Side-chain changes in a minibinder designed against GroES

The starting design is a 90-residue minibinder that lays two helices against the co-chaperonin GroES of Polynucleobacter necessarius subsp. necessarius.

Target sequence: MNLRPLHDRVIIKRLDQESKTASGIIIPDAAAEKPDQGEVLAVGPGKRDDGGKLNAPDVKVGDRVLFGKYAGQTVKVDSEELIVMREDDIMAVVQK

Starting design: GPMRELRRVRKHQQFYGGLQVHLAQLQRMLRAARGLPEEDRRFLERQIRQAQEMLEILVPAIAVAKRARREAVAAARRAGRDPSAPDPDQ

Computed backbone of the complex, before any changes:
């Protein structure tokens, strides 16, 4: 990984969805939260609290996570699209 | 603090609600489709299954967020702080 996230930032690769519809099926997404999933590639060291203690994010590399489609910031690294996201933007870890 | 944890509970609940609407839309599309190619029907069924799984995962996640908020409220009260006041470390 050639990105090192700072603070409570997490680097996520969006999971490949079968996004191509064979017949052009249109799923409405304007009126609802569009769910998304990704794999955690890197985790920042965390945020310091008032006592100076470093609190690491509650996710780890390899976790599959749920988040809103528009969460975070998209970046390109070596022609790969990644997302830089705060821990608070992660809704849940998929247990598997 | 208590207000940050409340915002997290609300964010999870809003995400859950949006997923319910999304699932209902997918189910309507599948029921309304006539002559849909096998591949497209399977695609919709996978999307429905994924949405259902996400909703199942979010139920305990909301419970955890609500517990964290209750604990933050209790901690604020033990420290003599108003739980509804802005969090001090933000």
């Amino acid at each position: 990984m050639n990105l090192r996230p700072l603070h409570d930032r997490v680097i996520i690769k969006r999971l490949d969805q079968e996004s191509k519809t064979a017949s052009g099926i249109i799923i409405p997404d304007a009126a609802a939260e569009k769910p998304d999933q990704g794999e955690v590639l890197a985790v920042g060291p965390g945020k310091r609290d008032d006592g100076g203690k470093l609190n690491a994010p509650d996710v780890k590399v390899g976790d599959r996570v749920l988040f809103g489609k528009y969460a975070g910031q998209t970046v390109k690294v070596d022609s790969e699209e990644l997302i830089v996201m705060r821990e608070d933007d992660i809704m849940a870890v998929v247990q598997k | 603090g208590p207000m940050r944890e409340l915002r997290r509970v609300r964010k999870h609940q809003q995400f859950y609600g949006g997923l319910q609407v999304h699932l209902a839309q997918l189910q309507r599309m599948l029921r309304a489709a006539r002559g849909l190619p096998e591949e497209d029907r399977r695609f919709l069924e996978r999307q429905i299954r994924q949405a259902q799984e996400m909703l199942e995962i979010l139920v305990p996640a909301i419970a955890v967020a609500k517990r964290a908020r209750r604990e933050a409220v209790a901690a604020a009260r033990r420290a003599g702080r108003d739980p509804s006041a802005p969090d001090p470390d933000q």

The structures and binding outcomes described here are computer predictions, and none has been measured.

On the binder's first helix, R8 and K11 form salt bridges with target D88 and D89, H12 hydrogen-bonds to the backbone of target M91, and F15 lies against target P35, F67, G68 and M91. On the second helix, D40, F43 and R46 meet the target loop running from E18 to P28, while M54 and I57 reach target P35, Q37, L66 and V94. Each variant makes one change to the reference, the best design up to that point, and is compared with it.

1. F43H scores below the starting design, which remains the reference. The phenylalanine rests against target E18, T21 and I27, whereas histidine keeps only T21. A smaller, more polar ring probably covers this partly nonpolar loop less well.

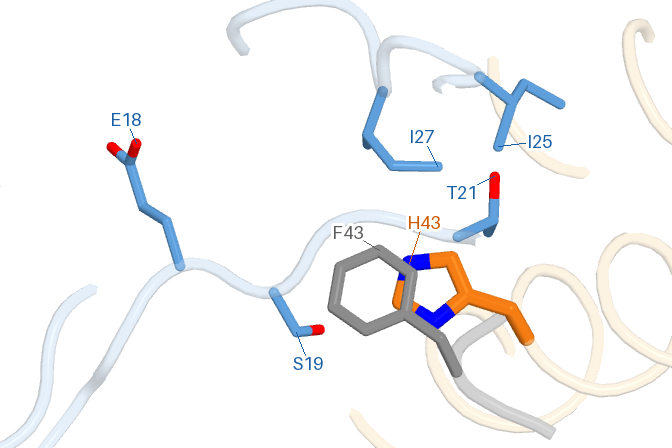
F43H beside target E18, S19, T21, I25 and I27, with the old side chain in gray, the new one in orange and target residues in blue. Each close-up shows one of several predicted models, with close polar atoms joined by dashes; the text counts only contacts that most of the models share.

2. D89A leaves predicted affinity about level and is not kept. The binder's D89, in its terminal loop, lies near the similarly negative D50 of the target, and alanine makes no lasting contact. Any repulsion between the two acids seems to cost little.

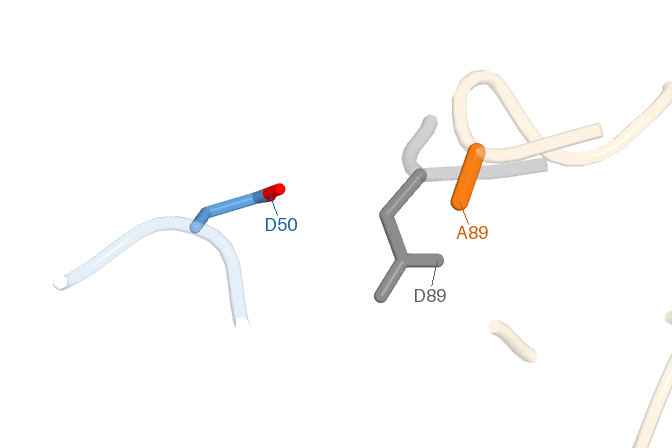
D89A shown with target D50.

3. With M54E, the design is about as likely to bind, by the model, so methionine stays. Glutamate gives up contact with target P35, still touches L66, and forms a hydrogen bond to the Q37 that methionine merely leaned on. Elsewhere, binder H22 gains target K34 and binder F15 loses target F67. The gains and losses may cancel.

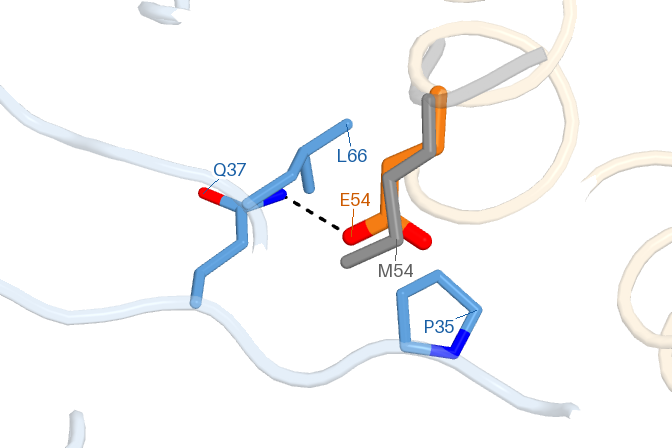
M54E with target P35, Q37 and L66.

4. F15W is a better predicted binder and becomes the reference. Tryptophan retains the contacts with target P35, F67, G68 and M91 and extends to E33 and K34. Its neighbors adjust: binder R8 gains a hydrogen bond to the backbone of target I90 and contact with M91, binder K11 switches its salt bridge from target D89 to E33, and binder L19 leaves target P35. The larger ring plausibly fills this broad, largely nonpolar patch more completely, though the rearrangement may contribute too.

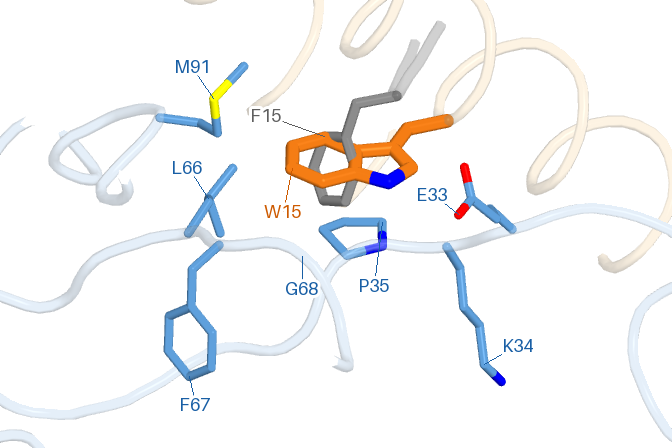
F15W among target E33, K34, P35, L66, F67, G68 and M91.

5. E39Q scores level with the reference and is set aside. This second-helix glutamate only grazes target T21 and A22, and glutamine grazes just A22. Charge appears unimportant so near the edge of the interface.

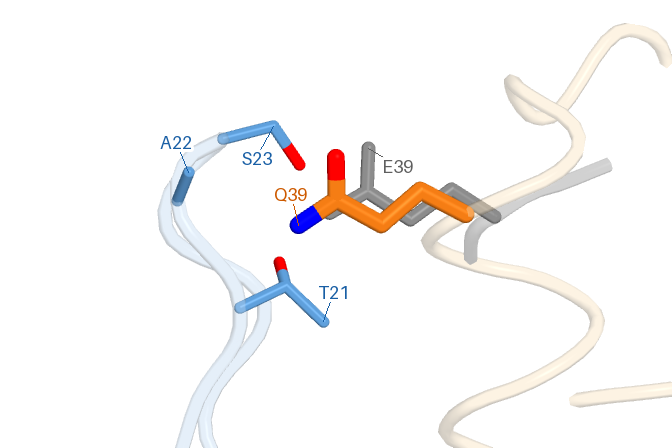
E39Q next to target T21, A22 and S23.

6. Predicted affinity rises with L19S, which is carried forward. Leucine, one helical turn from W15, lies against target K34, while serine only brushes E33, K34 and P35. Binder H22 now reaches target K34, and binder I57 reaches target L66. Serine's own contacts do not explain the gain, but a small polar side chain may leave the charged target loop more room to settle against the helix.

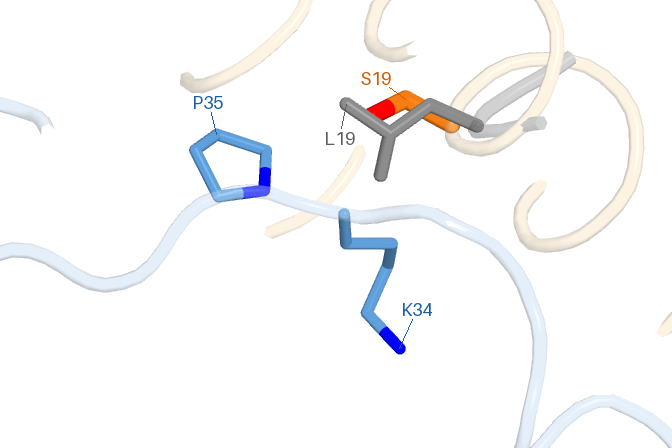
L19S beside target K34 and P35.

7. H12L is expected to help, and the variant becomes the reference. Histidine both touches target M91 and hydrogen-bonds to its backbone, whereas leucine keeps only the nonpolar contact. Binder R8 also loses hydrogen bonds to the backbone of target D88 and M91, and binder I57 leaves target L66. These losses do not account for an improvement. One possibility is that leucine is a better hydrophobic partner for methionine, and it also generally favors a helix.

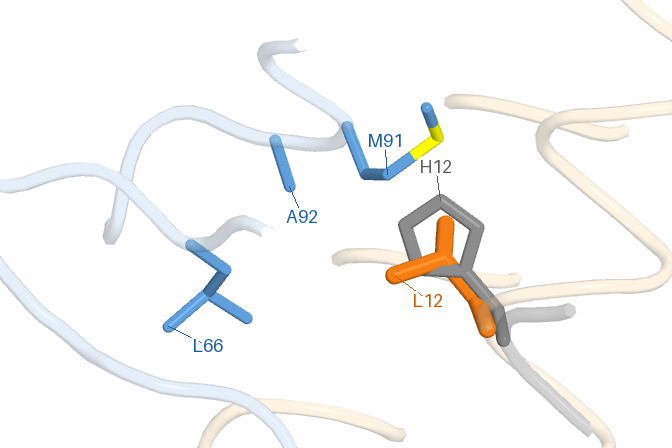
H12L with target L66, M91 and A92.

8. R8S is a poorer predicted binder, so arginine is retained. R8 hydrogen-bonds to the backbone of target I90 and lies along M91, but the short serine loses the bond and scarcely reaches M91. A new hydrogen bond from binder W15 to target E33, and renewed contact between binder I57 and target L66, do not make up the difference. Arginine's length and hydrogen-bond donors probably both matter.

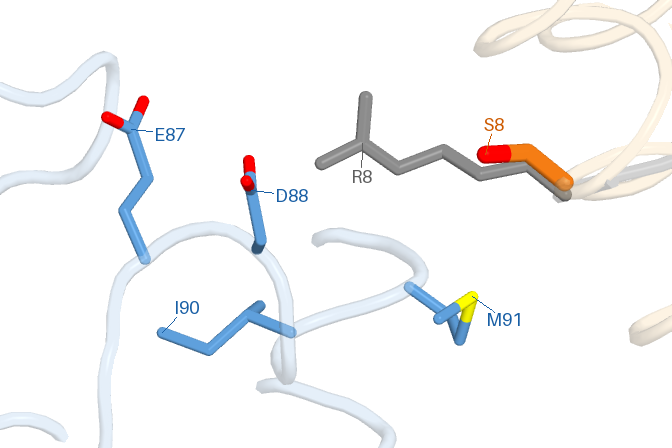
R8S near target E87, D88, I90 and M91.

9. R8E scores far below the reference and is discarded. Glutamate still lies against target M91 but makes no bond to the I90 backbone. Binder W15 loses target L66, while binder I57 gains it. Since glutamate keeps more contact than serine yet fares worse, charge is a likely cause: it puts an acid in place of a base near target E87 and D88.

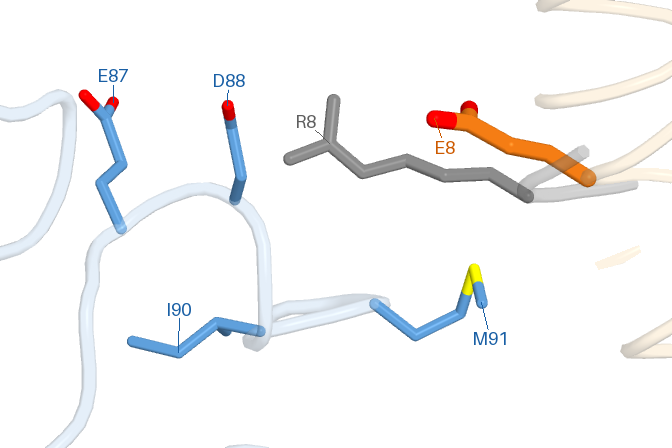
R8E near target E87, D88, I90 and M91.

10. D40H is expected neither to help nor to hurt, and aspartate stays. D40, early in the second helix, hydrogen-bonds to target T21 and S23 and touches T21 and I25. Histidine keeps only I25, while binder I57 picks up target L66. The hydrogen bonds may add little because water can satisfy these hydroxyl-bearing residues equally well.

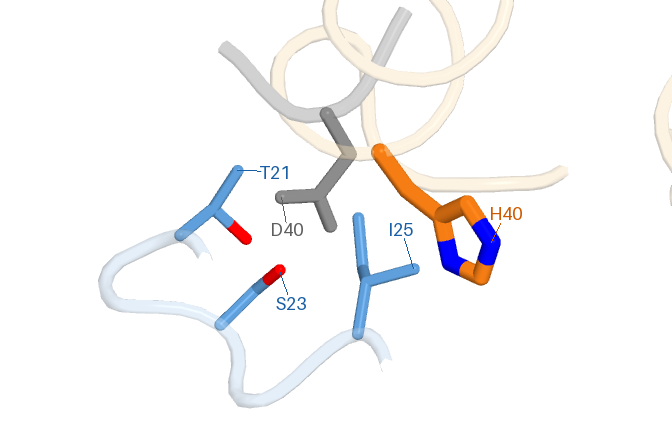
D40H with target T21, S23 and I25.

11. Predicted affinity holds steady with I57V, which is not adopted. Both branched hydrophobic side chains reach from the second helix to target V94, so isoleucine's extra carbon appears dispensable.

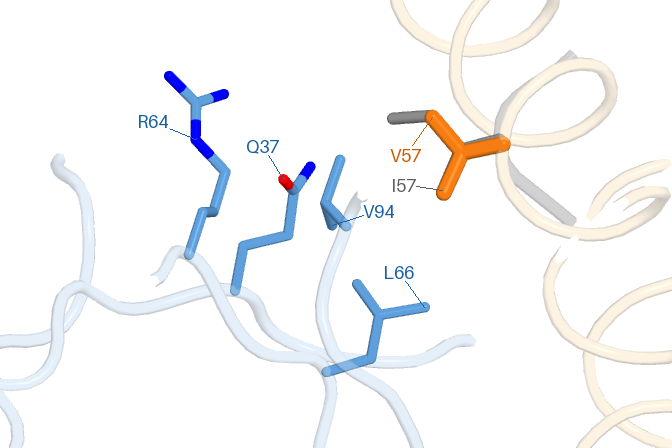
I57V among target Q37, R64, L66 and V94.

12. L36I scores about the same as the reference, which stands. Leucine, in the loop joining the binder's helices, touches target I25, and isoleucine does not hold that contact. This peripheral hydrophobic pairing seems to contribute little.

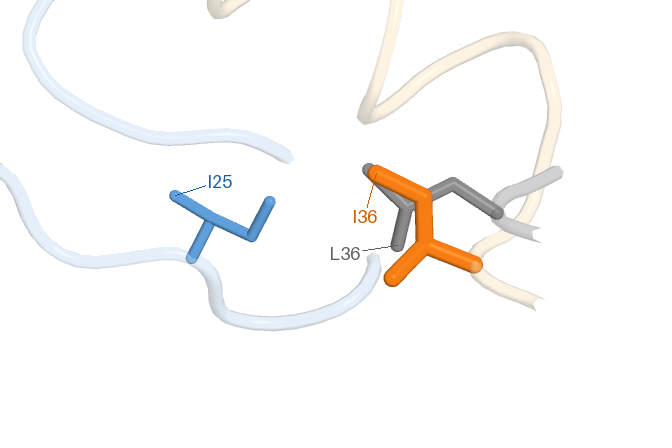
L36I beside target I25.

13. R4K is neither a better nor a poorer predicted binder and is not kept. In the reference, R4 near the start of the first helix lies against target D88 and forms a salt bridge with it. Lysine does both as well, suggesting that either long, positive side chain serves.

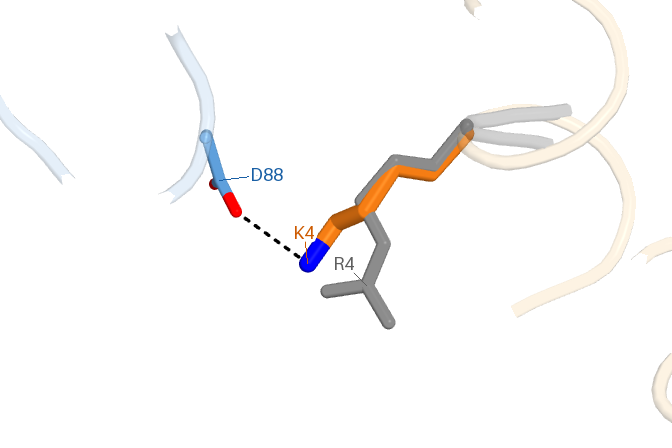
R4K with target D88.

14. Q90D leaves the modelled likelihood of binding much as it was, and glutamine remains. The binder's last residue skims target K47 and R86, whereas aspartate sits near the negative D88 of the target. A chain end can probably move enough to blunt that repulsion.

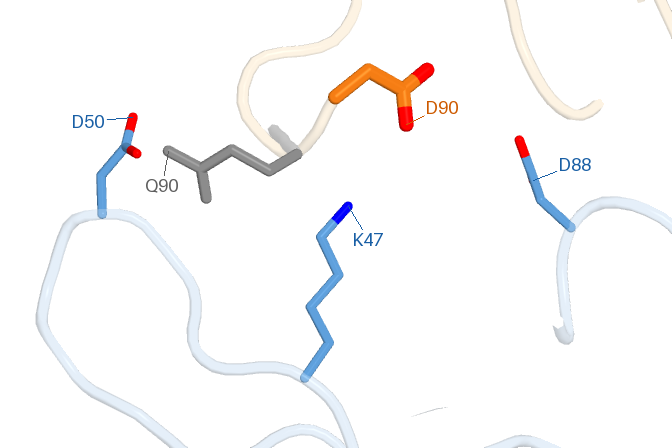
Q90D near target K47, D50 and D88.

15. L36V has no clear effect on predicted affinity, so leucine is kept. Like isoleucine, the shorter valine lets go of target I25, which again suggests that the interface does not depend on this contact.

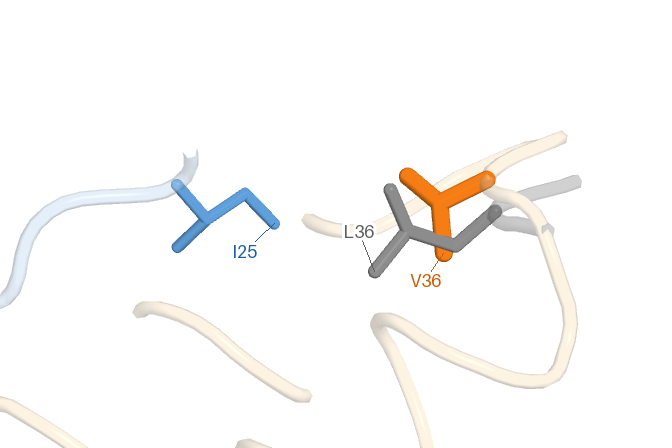
L36V beside target I25.

16. E39Y scores on a par with the reference and is dropped. Glutamate's faint contact with target T21 and A22 disappears, and tyrosine finds no stable partner. An aromatic ring apparently offers nothing where it has no surface to cover.

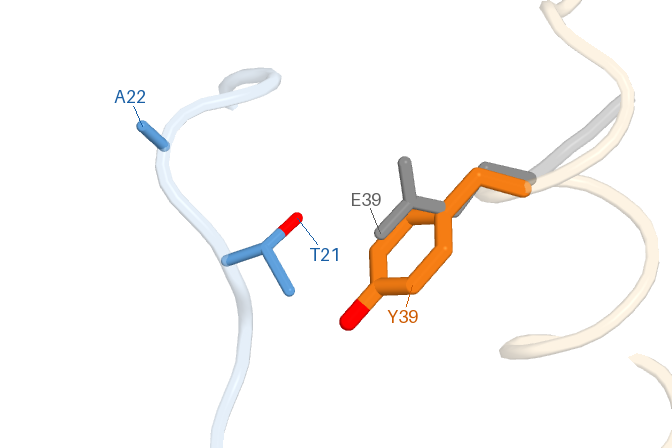
E39Y with target T21 and A22.

17. Q50E makes no evident difference to predicted binding and is not carried forward. This second-helix glutamine only just reaches target E18, and glutamate brings a negative charge close to that acid. Solvent, or the nearby positive R46 of the binder, may soften the repulsion.

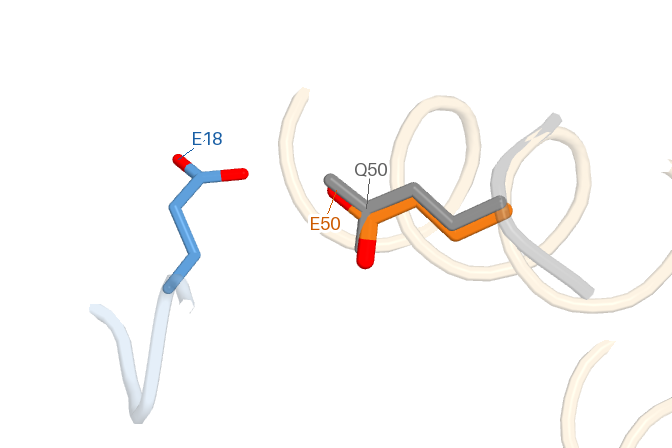
Q50E next to target E18.

18. With S84D, predicted affinity is essentially unchanged, and the reference stands. Neither serine nor aspartate at this position in the terminal loop keeps contact with the target, which fits the neutral outcome.

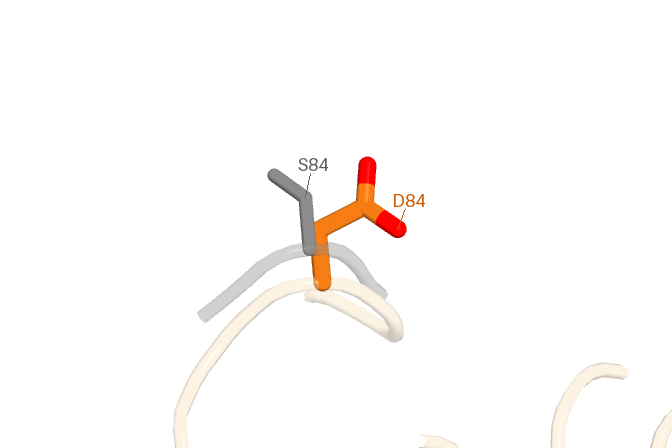
S84D, with no target residue close enough to be drawn.

The best design overall is variant 7, which carries F15W, L19S and H12L, all on the first helix. It scores far above the starting design, and its interface is predicted with confidence.

Final design: GPMRELRRVRKLQQWYGGSQVHLAQLQRMLRAARGLPEEDRRFLERQIRQAQEMLEILVPAIAVAKRARREAVAAARRAGRDPSAPDPDQ

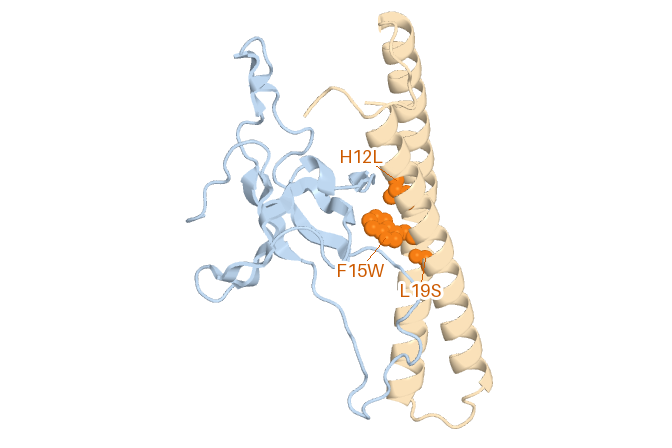
The final complex, with the target in pale blue, the binder in pale orange and side chains that differ from the start as orange spheres.

Against this target, the predictions favor a first helix that covers the surface around target P35 and M91. Binder position 15 does better with tryptophan than phenylalanine, spanning target E33 to P35, L66 to G68 and M91. Beside it, they favor hydrophobic leucine at 12, against target M91, and small polar serine at 19, near target K34. Position 8 calls for arginine, long and positive, which reaches the backbone of target I90. Binder K11 and Q14 pair with target E33, and arginine or lysine at 4 pairs with target D88, although the need for these polar pairs is untested.

On the second helix, the predictions favor phenylalanine at 43 against the target loop around T21, with binder R46 bridging to target E18. The changes tried at binder positions 36, 39, 40, 50, 54 and 57 and in the terminal loop are tolerated without predicted gain. The choices to avoid are histidine at 43, a short side chain such as serine at 8 and, above all, a negative charge at 8, next to the target's acidic E87 and D88.